Student: The target is very short patch repair endonuclease: MVDVVDAATRSRMMSGIRGRNTKPELLIRSLLHRRGFRFRIDARDLPGRPDIVLPRYRAVVFVHGCFWHGHGCHLFKWPQTRPEFWREKIGRNRCNDERAVQALRAAGWRVAIVWECALRGANRDIEGVIERLAGWLKEESGAPGKPSDSDGRDRLELSL

The starting minibinder is: PEDERDEMREIMRDFLAFMDDHYGLSPEERRMVRRKLRRHMRAGGDMEALADLMERIEEAFAQ

The predicted pose of the binder on its target:
């Protein structure tokens, strides 16, 4: 990945930005780990490079920011000044997301999407999100008789 | 020429407003983001490259 600034400047900027502690992805990883789940975060070999890969459960988890991934919720508002630019950029991101999910499911992965709106803001339900995610993960490993191949059954989406 | 740079400034304004509303940027963070985006424009970067940079900046805040 090529940056328009030198390496020293890029490192300083990214370090300052990464100093925040309210990152949804890190929160989900921590909560899963505390519940005994083990996972990989190196997903360079998977479509869409999921944020969390749990091979034991044949599952991947995406943690999506609501703005850049175009989630229709209270955290998403179309910018007013250049709407056609933003629609094209976010639309491309959404198209890429859908393509990645389809590719992962075709390869036999169960896919969970956790939206930012479920994890931050006044109405967040972090405990509910992790309970539903953990339950969904374990469903495959111990659930008798569940069909594995329905569009709604191999996909979990957690939002407000 | 000047129209494209005006468009970039408007898009940068939208992005900074989003970042401030969404993350509550400190004055230092806002200045750093603004400086990074302005450097891109001075280096002759195009609109597509600007969009990619903005997404990377936001992702760094989200991670």
């Amino acid at each position: 990945m090529v940056d328009v600034v030198d390496a020293a400047t890029r490192s300083r900027m990214m370090s300052g930005i990464r100093g925040r502690n309210t990152k949804p992805e890190l929160l989900i990883r921590s909560l899963l780990h505390r519940r005994g789940f083990r996972f990989r975060i190196d997903a360079r070999d998977l479509p869409g490079r999921p944020d969390i890969v749990l091979p034991r459960y044949r599952a991947v988890v995406f943690v999506h920011g609501c703005f850049w991934h175009g989630h229709g919720c209270h955290l998403f508002k179309w910018p007013q000044t250049r709407p056609e630019f933003w629609r094209e950029k976010i639309g491309r991101n959404r198209c890429n997301d859908e393509r990645a999910v389809q590719a992962l499911r075709a390869a036999g992965w169960r896919v969970a999407i956790v939206w930012e709106c479920a994890l931050r803001g006044a109405n967040r339900d972090i405990e509910g999100v992790i309970e539903r995610l953990a339950g969904w993960l374990k469903e495959e490993s111990g659930a008798p008789g569940k069909p594995s191949d329905s569009d709604g059954r191999d996909r979990l989406e957690l939002s407000l | 020429p000047e129209d494209e740079r005006d468009e970039m400034r408007e898009i940068m304004r939208d992005f900074l407003a989003f970042m401030d509303d969404h993350y509550g940027l400190s004055p230092e963070e806002r200045r750093m983001v603004r400086r990074k985006l302005r450097r891109h424009m001075r280096a002759g970067g195009d609109m597509e490259a600007l969009a990619d940079l903005m997404e990377r900046i936001e992702e760094a805040f989200a991670q």

All structures and outcomes here are computed predictions, untested by experiment.

Would changing the binder's glutamine 63 to valine make it bind less well?

Tutor: No, it is predicted to bind better, and this candidate becomes the working design. At the binder's tail, Gln63 rests against target Lys23, whereas Val63 lies against target Arg120. Binder Met32 also gains contact with target Ile17. A small nonpolar side chain may suit the hydrocarbon stretch of that arginine.

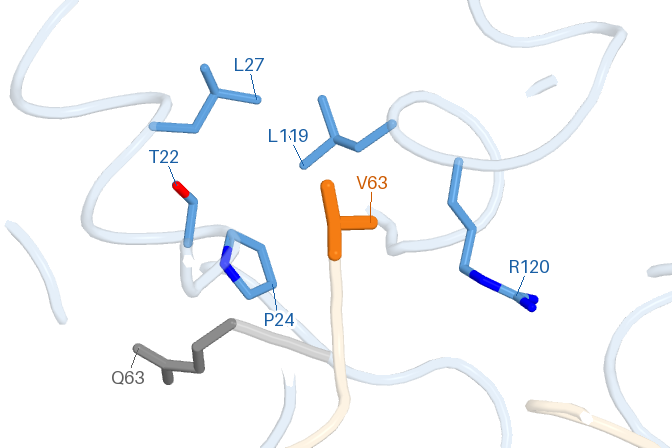
Glutamine 63 to valine, with the old side chain gray, the new one orange and target residues, including Pro24 and Arg120, blue. These views use one predicted model apiece and draw its polar contacts as dashes; the discussion ignores those that don't recur across predictions.

Student: Does the tyrosine 23 to alanine candidate bind more tightly than the working design?

Tutor: No, far less tightly in the prediction, so tyrosine stays. In helix 1, Tyr23 hydrogen-bonds through its backbone to target Arg20, but with alanine no reliable binding arrangement emerges. Alanine has the same backbone, so that bond alone doesn't explain the loss. The ring may help hold this region in shape.

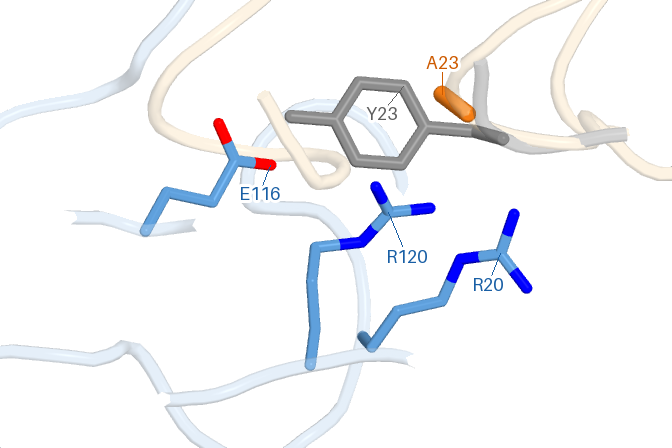
Tyrosine 23 to alanine, overlaid on the earlier pose beside target Arg20, Glu116 and Arg120.

Student: Is phenylalanine 15 to tyrosine, together with methionine 32 to proline, an improvement in binding?

Tutor: No, a predicted regression, and neither is kept. Phe15 in helix 1 touches target Trp68 and Trp86, while tyrosine retains only Trp68. In helix 2, proline gives up Met32's contacts with target Gly16 and Ile17. The binder shifts, losing its Glu10 salt bridge to target Arg82 and its Ile11 contact with target Phe85. The added hydroxyl or proline's tendency to break helices could be responsible, but their effects can't be separated.

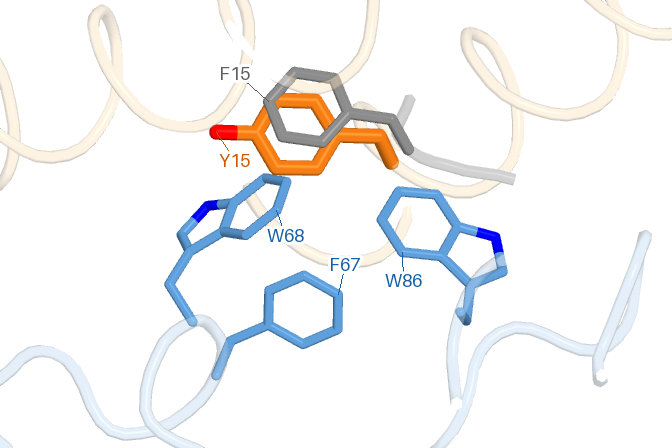
Phenylalanine 15 to tyrosine, with target Phe67, Trp68 and Trp86.

Student: If phenylalanine 15 to glutamine went in alone, would the complex be more or less stable?

Tutor: Far less stable, as modelled, so Phe15 remains. Where phenylalanine nestles against the target's two tryptophans, glutamine leaves the binder without a convincing placement. This suggests that the patch needs a nonpolar ring, which a flexible polar amide can't replace.

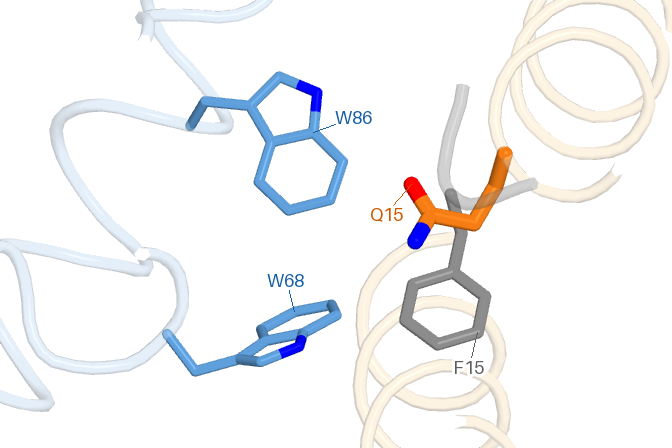
Phenylalanine 15 to glutamine, with target Trp68 and Trp86.

Student: Would you expect valine 63 to histidine to destabilise the complex?

Tutor: Yes, it is predicted to be destabilised, and valine stays. Histidine leaves target Arg120 for Lys23, the partner glutamine had. The binder moves, breaking salt bridges from its Asp21 and Glu29 to target Lys77 and Arg20. Both polar side chains fare worse than valine, suggesting a nonpolar preference here.

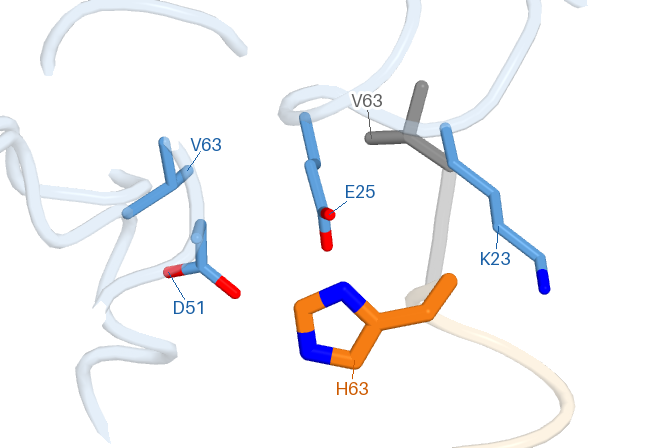
Valine 63 to histidine, overlaid on the new pose near target Lys23, Glu25 and Asp51.

Student: Would the phenylalanine 18 to histidine candidate bind less well than the working design?

Tutor: No, it is expected to bind better, and histidine is carried forward. Either ring at this helix 1 position lies against target Phe67. Elsewhere, binder Glu58 no longer sits close to the similarly charged target Glu116. Less repulsion might help, but the local contact doesn't explain the gain.

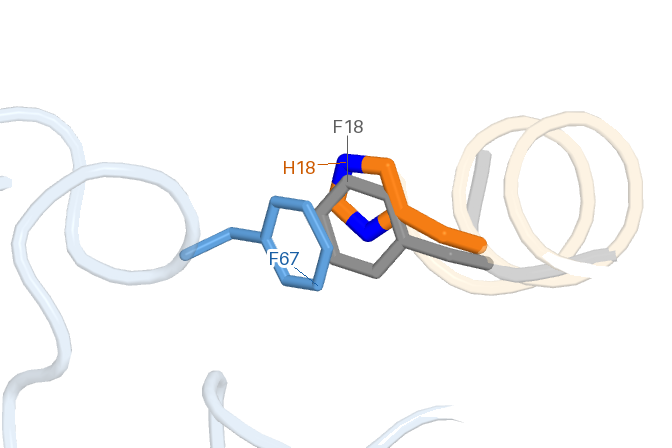
Phenylalanine 18 to histidine, beside target Phe67.

Student: Does changing glutamate 55 to glutamine give tighter binding?

Tutor: No, predicted binding is far weaker, so glutamate stays. Glu55 in helix 3 touches target Trp68 and forms a salt bridge with target Lys89. Neutral glutamine keeps the tryptophan contact but loses the bridge. The binder also shifts, separating its Glu10 from target Arg82 and its Ile11 from target Phe85. The charge pair may help position this design.

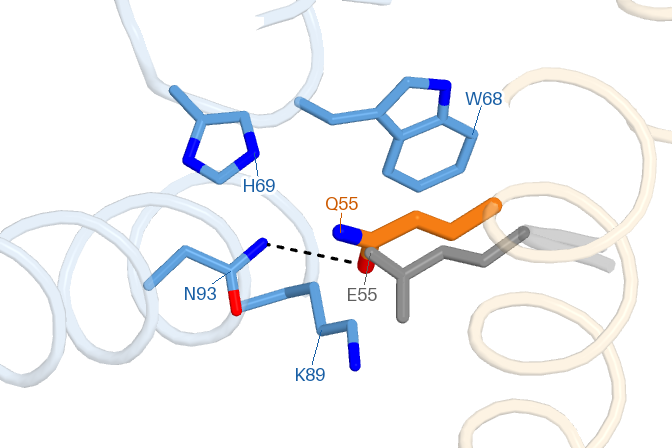
Glutamate 55 to glutamine, with target Trp68, His69, Lys89 and Asn93.

Student: Does methionine 47 to isoleucine represent an improvement in binding?

Tutor: Yes, a predicted improvement, and it joins the working design. Both side chains reach from helix 3 to target Phe85, and the less flexible isoleucine may fit that ring better. Binder Tyr23 gains contact with target Arg120. The gain comes even though binder Met54 leaves Phe85 and binder Glu55 loses its bridge to target Lys89.

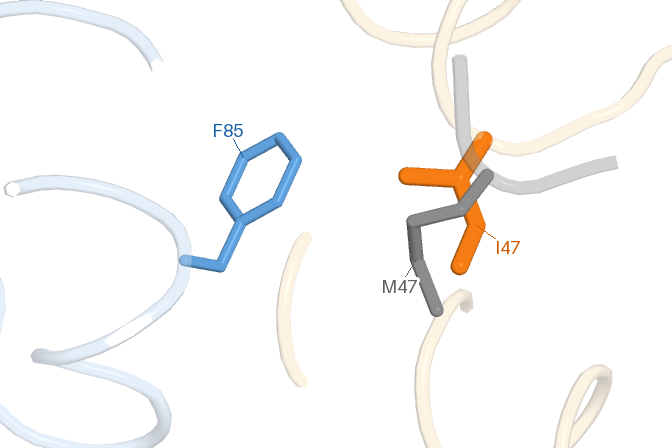
Methionine 47 to isoleucine, beside target Phe85.

Student: If glutamate 55 to glutamine went into this design, would the complex be more or less stable?

Tutor: About equally stable by prediction, so it isn't adopted. Both residues touch target Trp68, and this time Glu55 has no bridge to lose. Binder Glu48 picks up target Lys89, while binder Tyr23 and Glu29 lose their bonds to target Arg20. A substitution's cost can depend on the design around it.

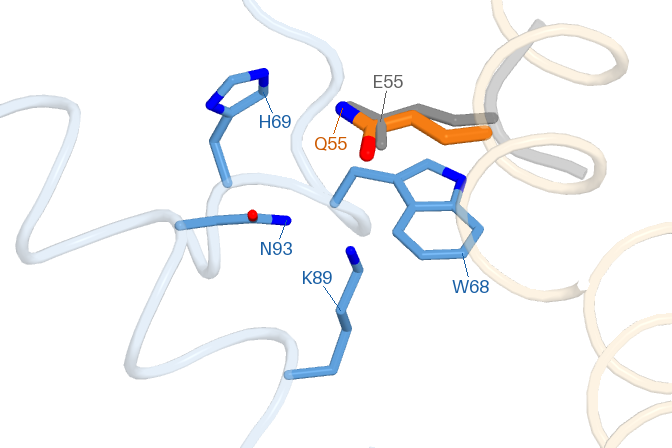
Glutamate 55 to glutamine, near target Trp68 and Lys89.

Student: Would you expect arginine 13 to glutamate to destabilise the complex?

Tutor: No, computed stability stays about the same, and arginine is retained. Arg13 in helix 1 only grazes target Thr81, and glutamate makes no lasting contact. The position probably contributes too little for its charge to matter.

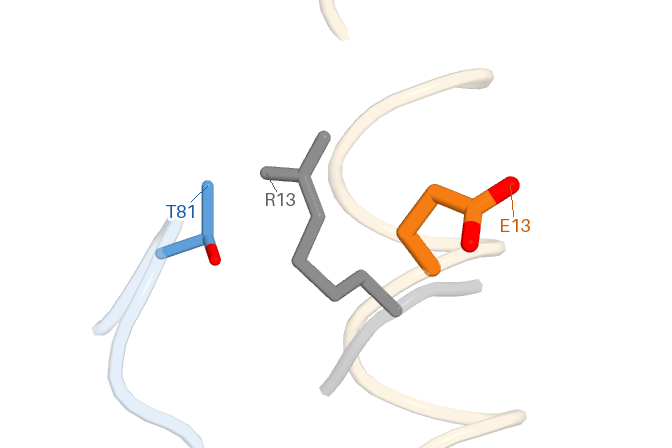
Arginine 13 to glutamate, near target Thr81.

Student: Would the glutamate 48 to leucine candidate bind less well?

Tutor: Yes, less well in the prediction, so it is dropped. Glu48 in helix 3 forms a salt bridge with target Arg92, which leucine merely brushes. Binder Glu55 regains target Lys89, but binder Glu29 loses target Arg20. An acid seems better suited to this basic part of the target.

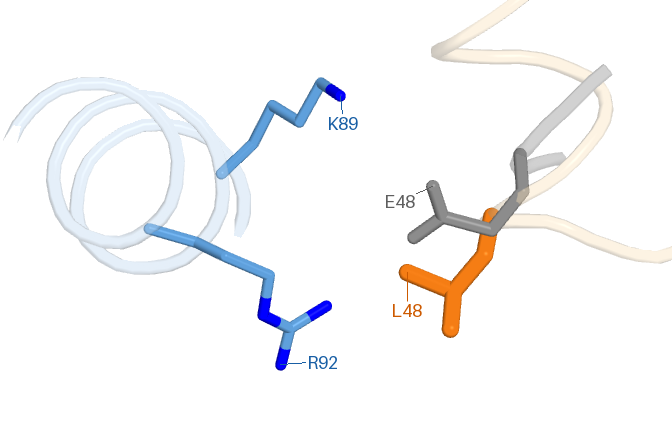
Glutamate 48 to leucine, with target Lys89 and Arg92.

Student: Does a candidate with glutamate 7 to lysine and glutamate 10 to aspartate bind more tightly?

Tutor: Yes, more tightly as modelled, and both helix 1 substitutions are kept. Lys7 preserves the contact with target Arg82 and adds target Phe85, while Asp10 maintains the contact with target Thr81 and the bridge to Arg82. Binder His22 settles against target Glu116, and binder Glu55 bridges to target Lys89 again. Lysine's long chain and positive charge can suit an aromatic ring, but neither substitution can be credited alone.

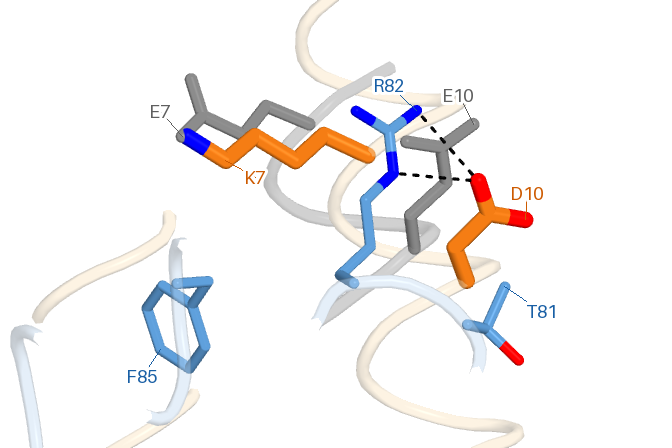
Glutamate 7 to lysine and glutamate 10 to aspartate, with target Thr81, Arg82 and Phe85.

Student: Is valine 33 to isoleucine an improvement in binding?

Tutor: No, predicted binding is neither better nor worse, so valine stays. Val33 in helix 2 touches target Ile17, whereas the larger isoleucine finds no consistent partner. That particular contact appears dispensable.

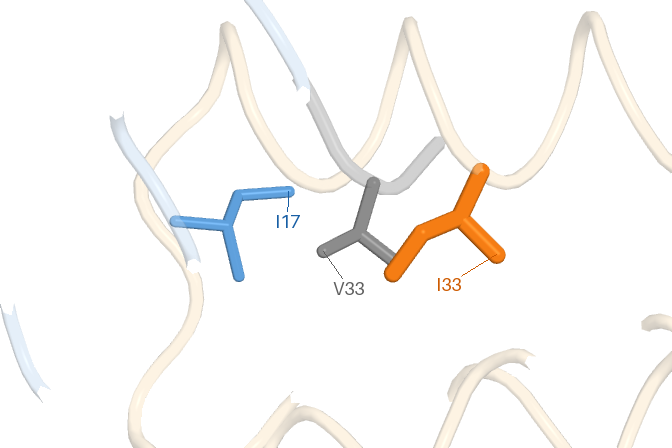
Valine 33 to isoleucine, near target Ile17.

Student: With alanine 60 to arginine and alanine 62 to methionine, would the complex be more or less stable?

Tutor: About equally stable in the model, and neither is kept. Ala60 in helix 3 skims target Gly19 and Lys23, while arginine reaches target Asn21. In the binder's tail, Met62 trades alanine's contacts with target Arg20, Asn21 and Thr22 for Pro24, Gly65 and Glu116. Binder Tyr23 replaces His22 in hydrogen-bonding to Glu116, and binder Phe15 loses target Trp86. Gains and losses may cancel.

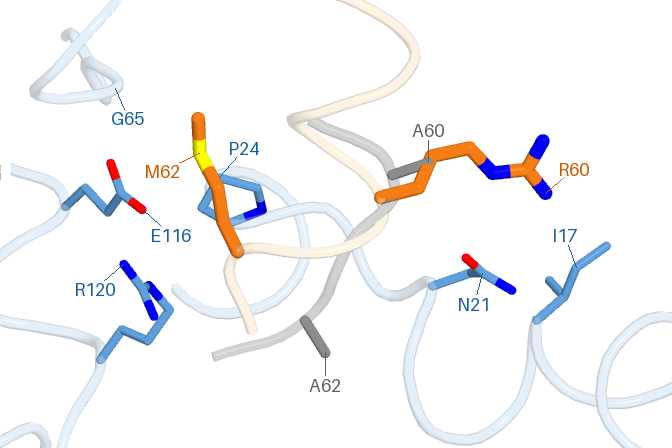
Alanine 60 to arginine and alanine 62 to methionine, overlaid on the new pose near target Asn21, Pro24, Gly65 and Glu116.

Student: Would you expect histidine 18 to phenylalanine to destabilise the complex?

Tutor: Yes, the prediction is a less stable complex, so histidine remains. Both rings again touch target Phe67, but binder Glu58 loses its hydrogen bond to target Trp68. Histidine is favored in both directions of this swap, possibly through effects elsewhere in the interface.

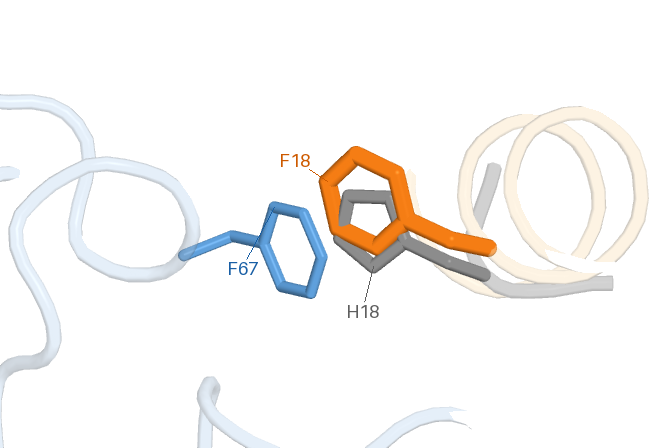
Histidine 18 to phenylalanine, beside target Phe67.

Student: Would a candidate combining glutamate 55 to glutamine with alanine 62 to methionine bind less well?

Tutor: No, it is predicted to bind about as well, and the working design stands. Met62 again reaches target Pro24, Gly65 and Glu116. Gln55 keeps target Trp68 but loses the bridge to target Lys89, which binder Glu48 takes up. Glu48 does this in both candidates that tolerate glutamine, so it may compensate, though methionine's share here is unknown.

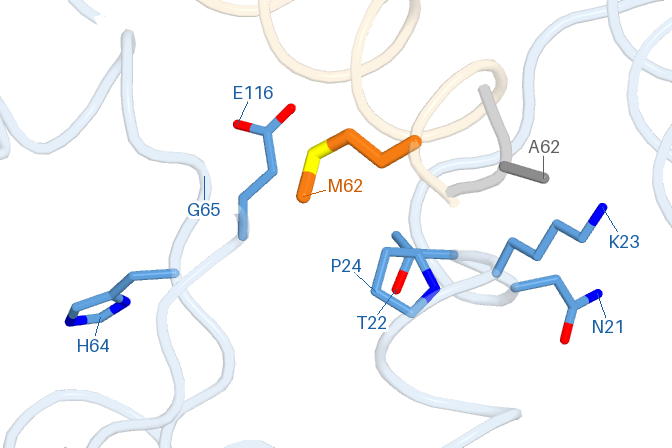
Alanine 62 to methionine, with target Asn21, Thr22, Pro24, Gly65 and Glu116.

Student: Does the alanine 43 to serine candidate bind more tightly?

Tutor: No, just as tightly by prediction, so alanine stays. Neither residue at this helix 2 position keeps in touch with the target, which probably leaves the new hydroxyl little to contribute.

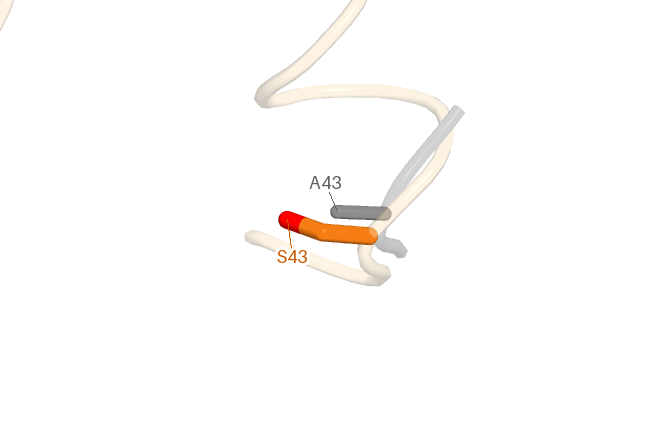
Alanine 43 to serine, with no target residue close enough to show.

Student: Does alanine 60 to arginine alone improve binding?

Tutor: No, computed binding is neither better nor worse, and it isn't adopted. Alanine's glancing contacts with target Gly19 and Lys23 give way to no persistent contact. Binder Asp14 gains a hydrogen bond to the backbone of target Gln80, but the longer side chain itself seems to add little.

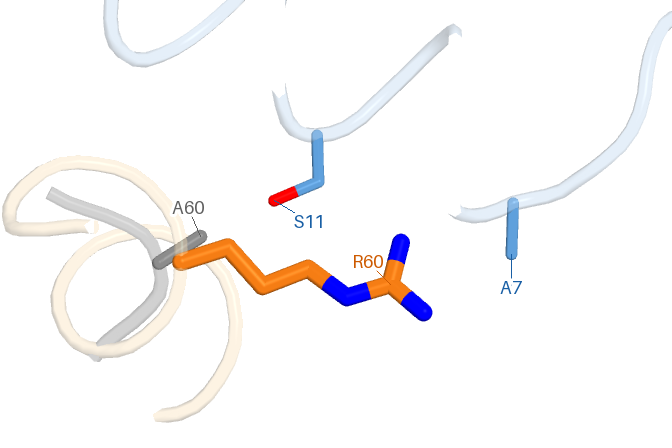
Alanine 60 to arginine, overlaid on the new pose with target Ala7 and Ser11.

Student: Which design comes out best overall?

Tutor: The one carrying glutamate 7 to lysine, glutamate 10 to aspartate, phenylalanine 18 to histidine, methionine 47 to isoleucine and glutamine 63 to valine. It is predicted to bind far better than the start, with a confidently modelled interface.

Its sequence is: PEDERDKMRDIMRDFLAHMDDHYGLSPEERRMVRRKLRRHMRAGGDIEALADLMERIEEAFAV

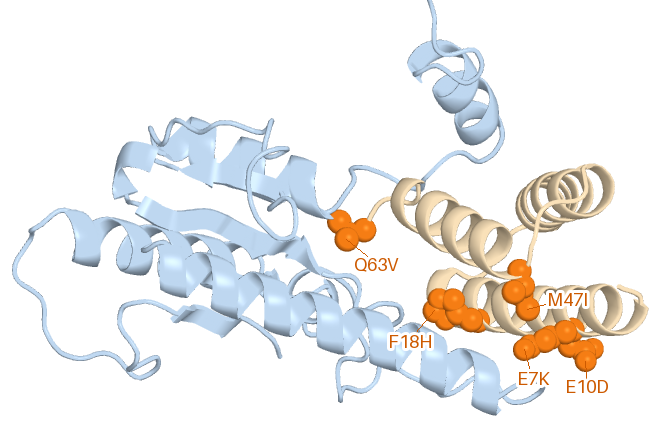
The whole final complex, with the target pale blue, the binder pale orange and side chains that differ from the start as orange spheres.

Student: What does this target want from a binder?

Tutor: The predictions favor nonpolar cover for the target's aromatic Trp68, Phe85 and Trp86, supplied by binder Ile11, Phe15, Ile47 and Met54. Against target Phe67, they prefer histidine to phenylalanine at binder position 18.

Around that core, they favor acids facing the target's basic residues. Binder Asp10 pairs with target Arg82, Asp21 with Lys77, Glu29 with Arg20, Glu48 with Arg92, and Asp52 and Glu55 with Lys89. Binder Asp14 hydrogen-bonds to target Thr81 and Trp86, and binder His22 to target Glu116 and Arg120, though no candidate varies those two positions. On the binder, the predictions also favor tyrosine at 23, compact nonpolar valine at 63, and Lys7 together with Asp10.

They argue against glutamine at binder position 15, alanine at 23, leucine at 48, histidine at 63, and Tyr15 combined with Pro32. Neutralising binder Glu55 is harmless in some settings and very costly in another. The substitutions tried at binder positions 13, 33, 43, 60 and 62 bring no predicted gain, even where they create new contacts.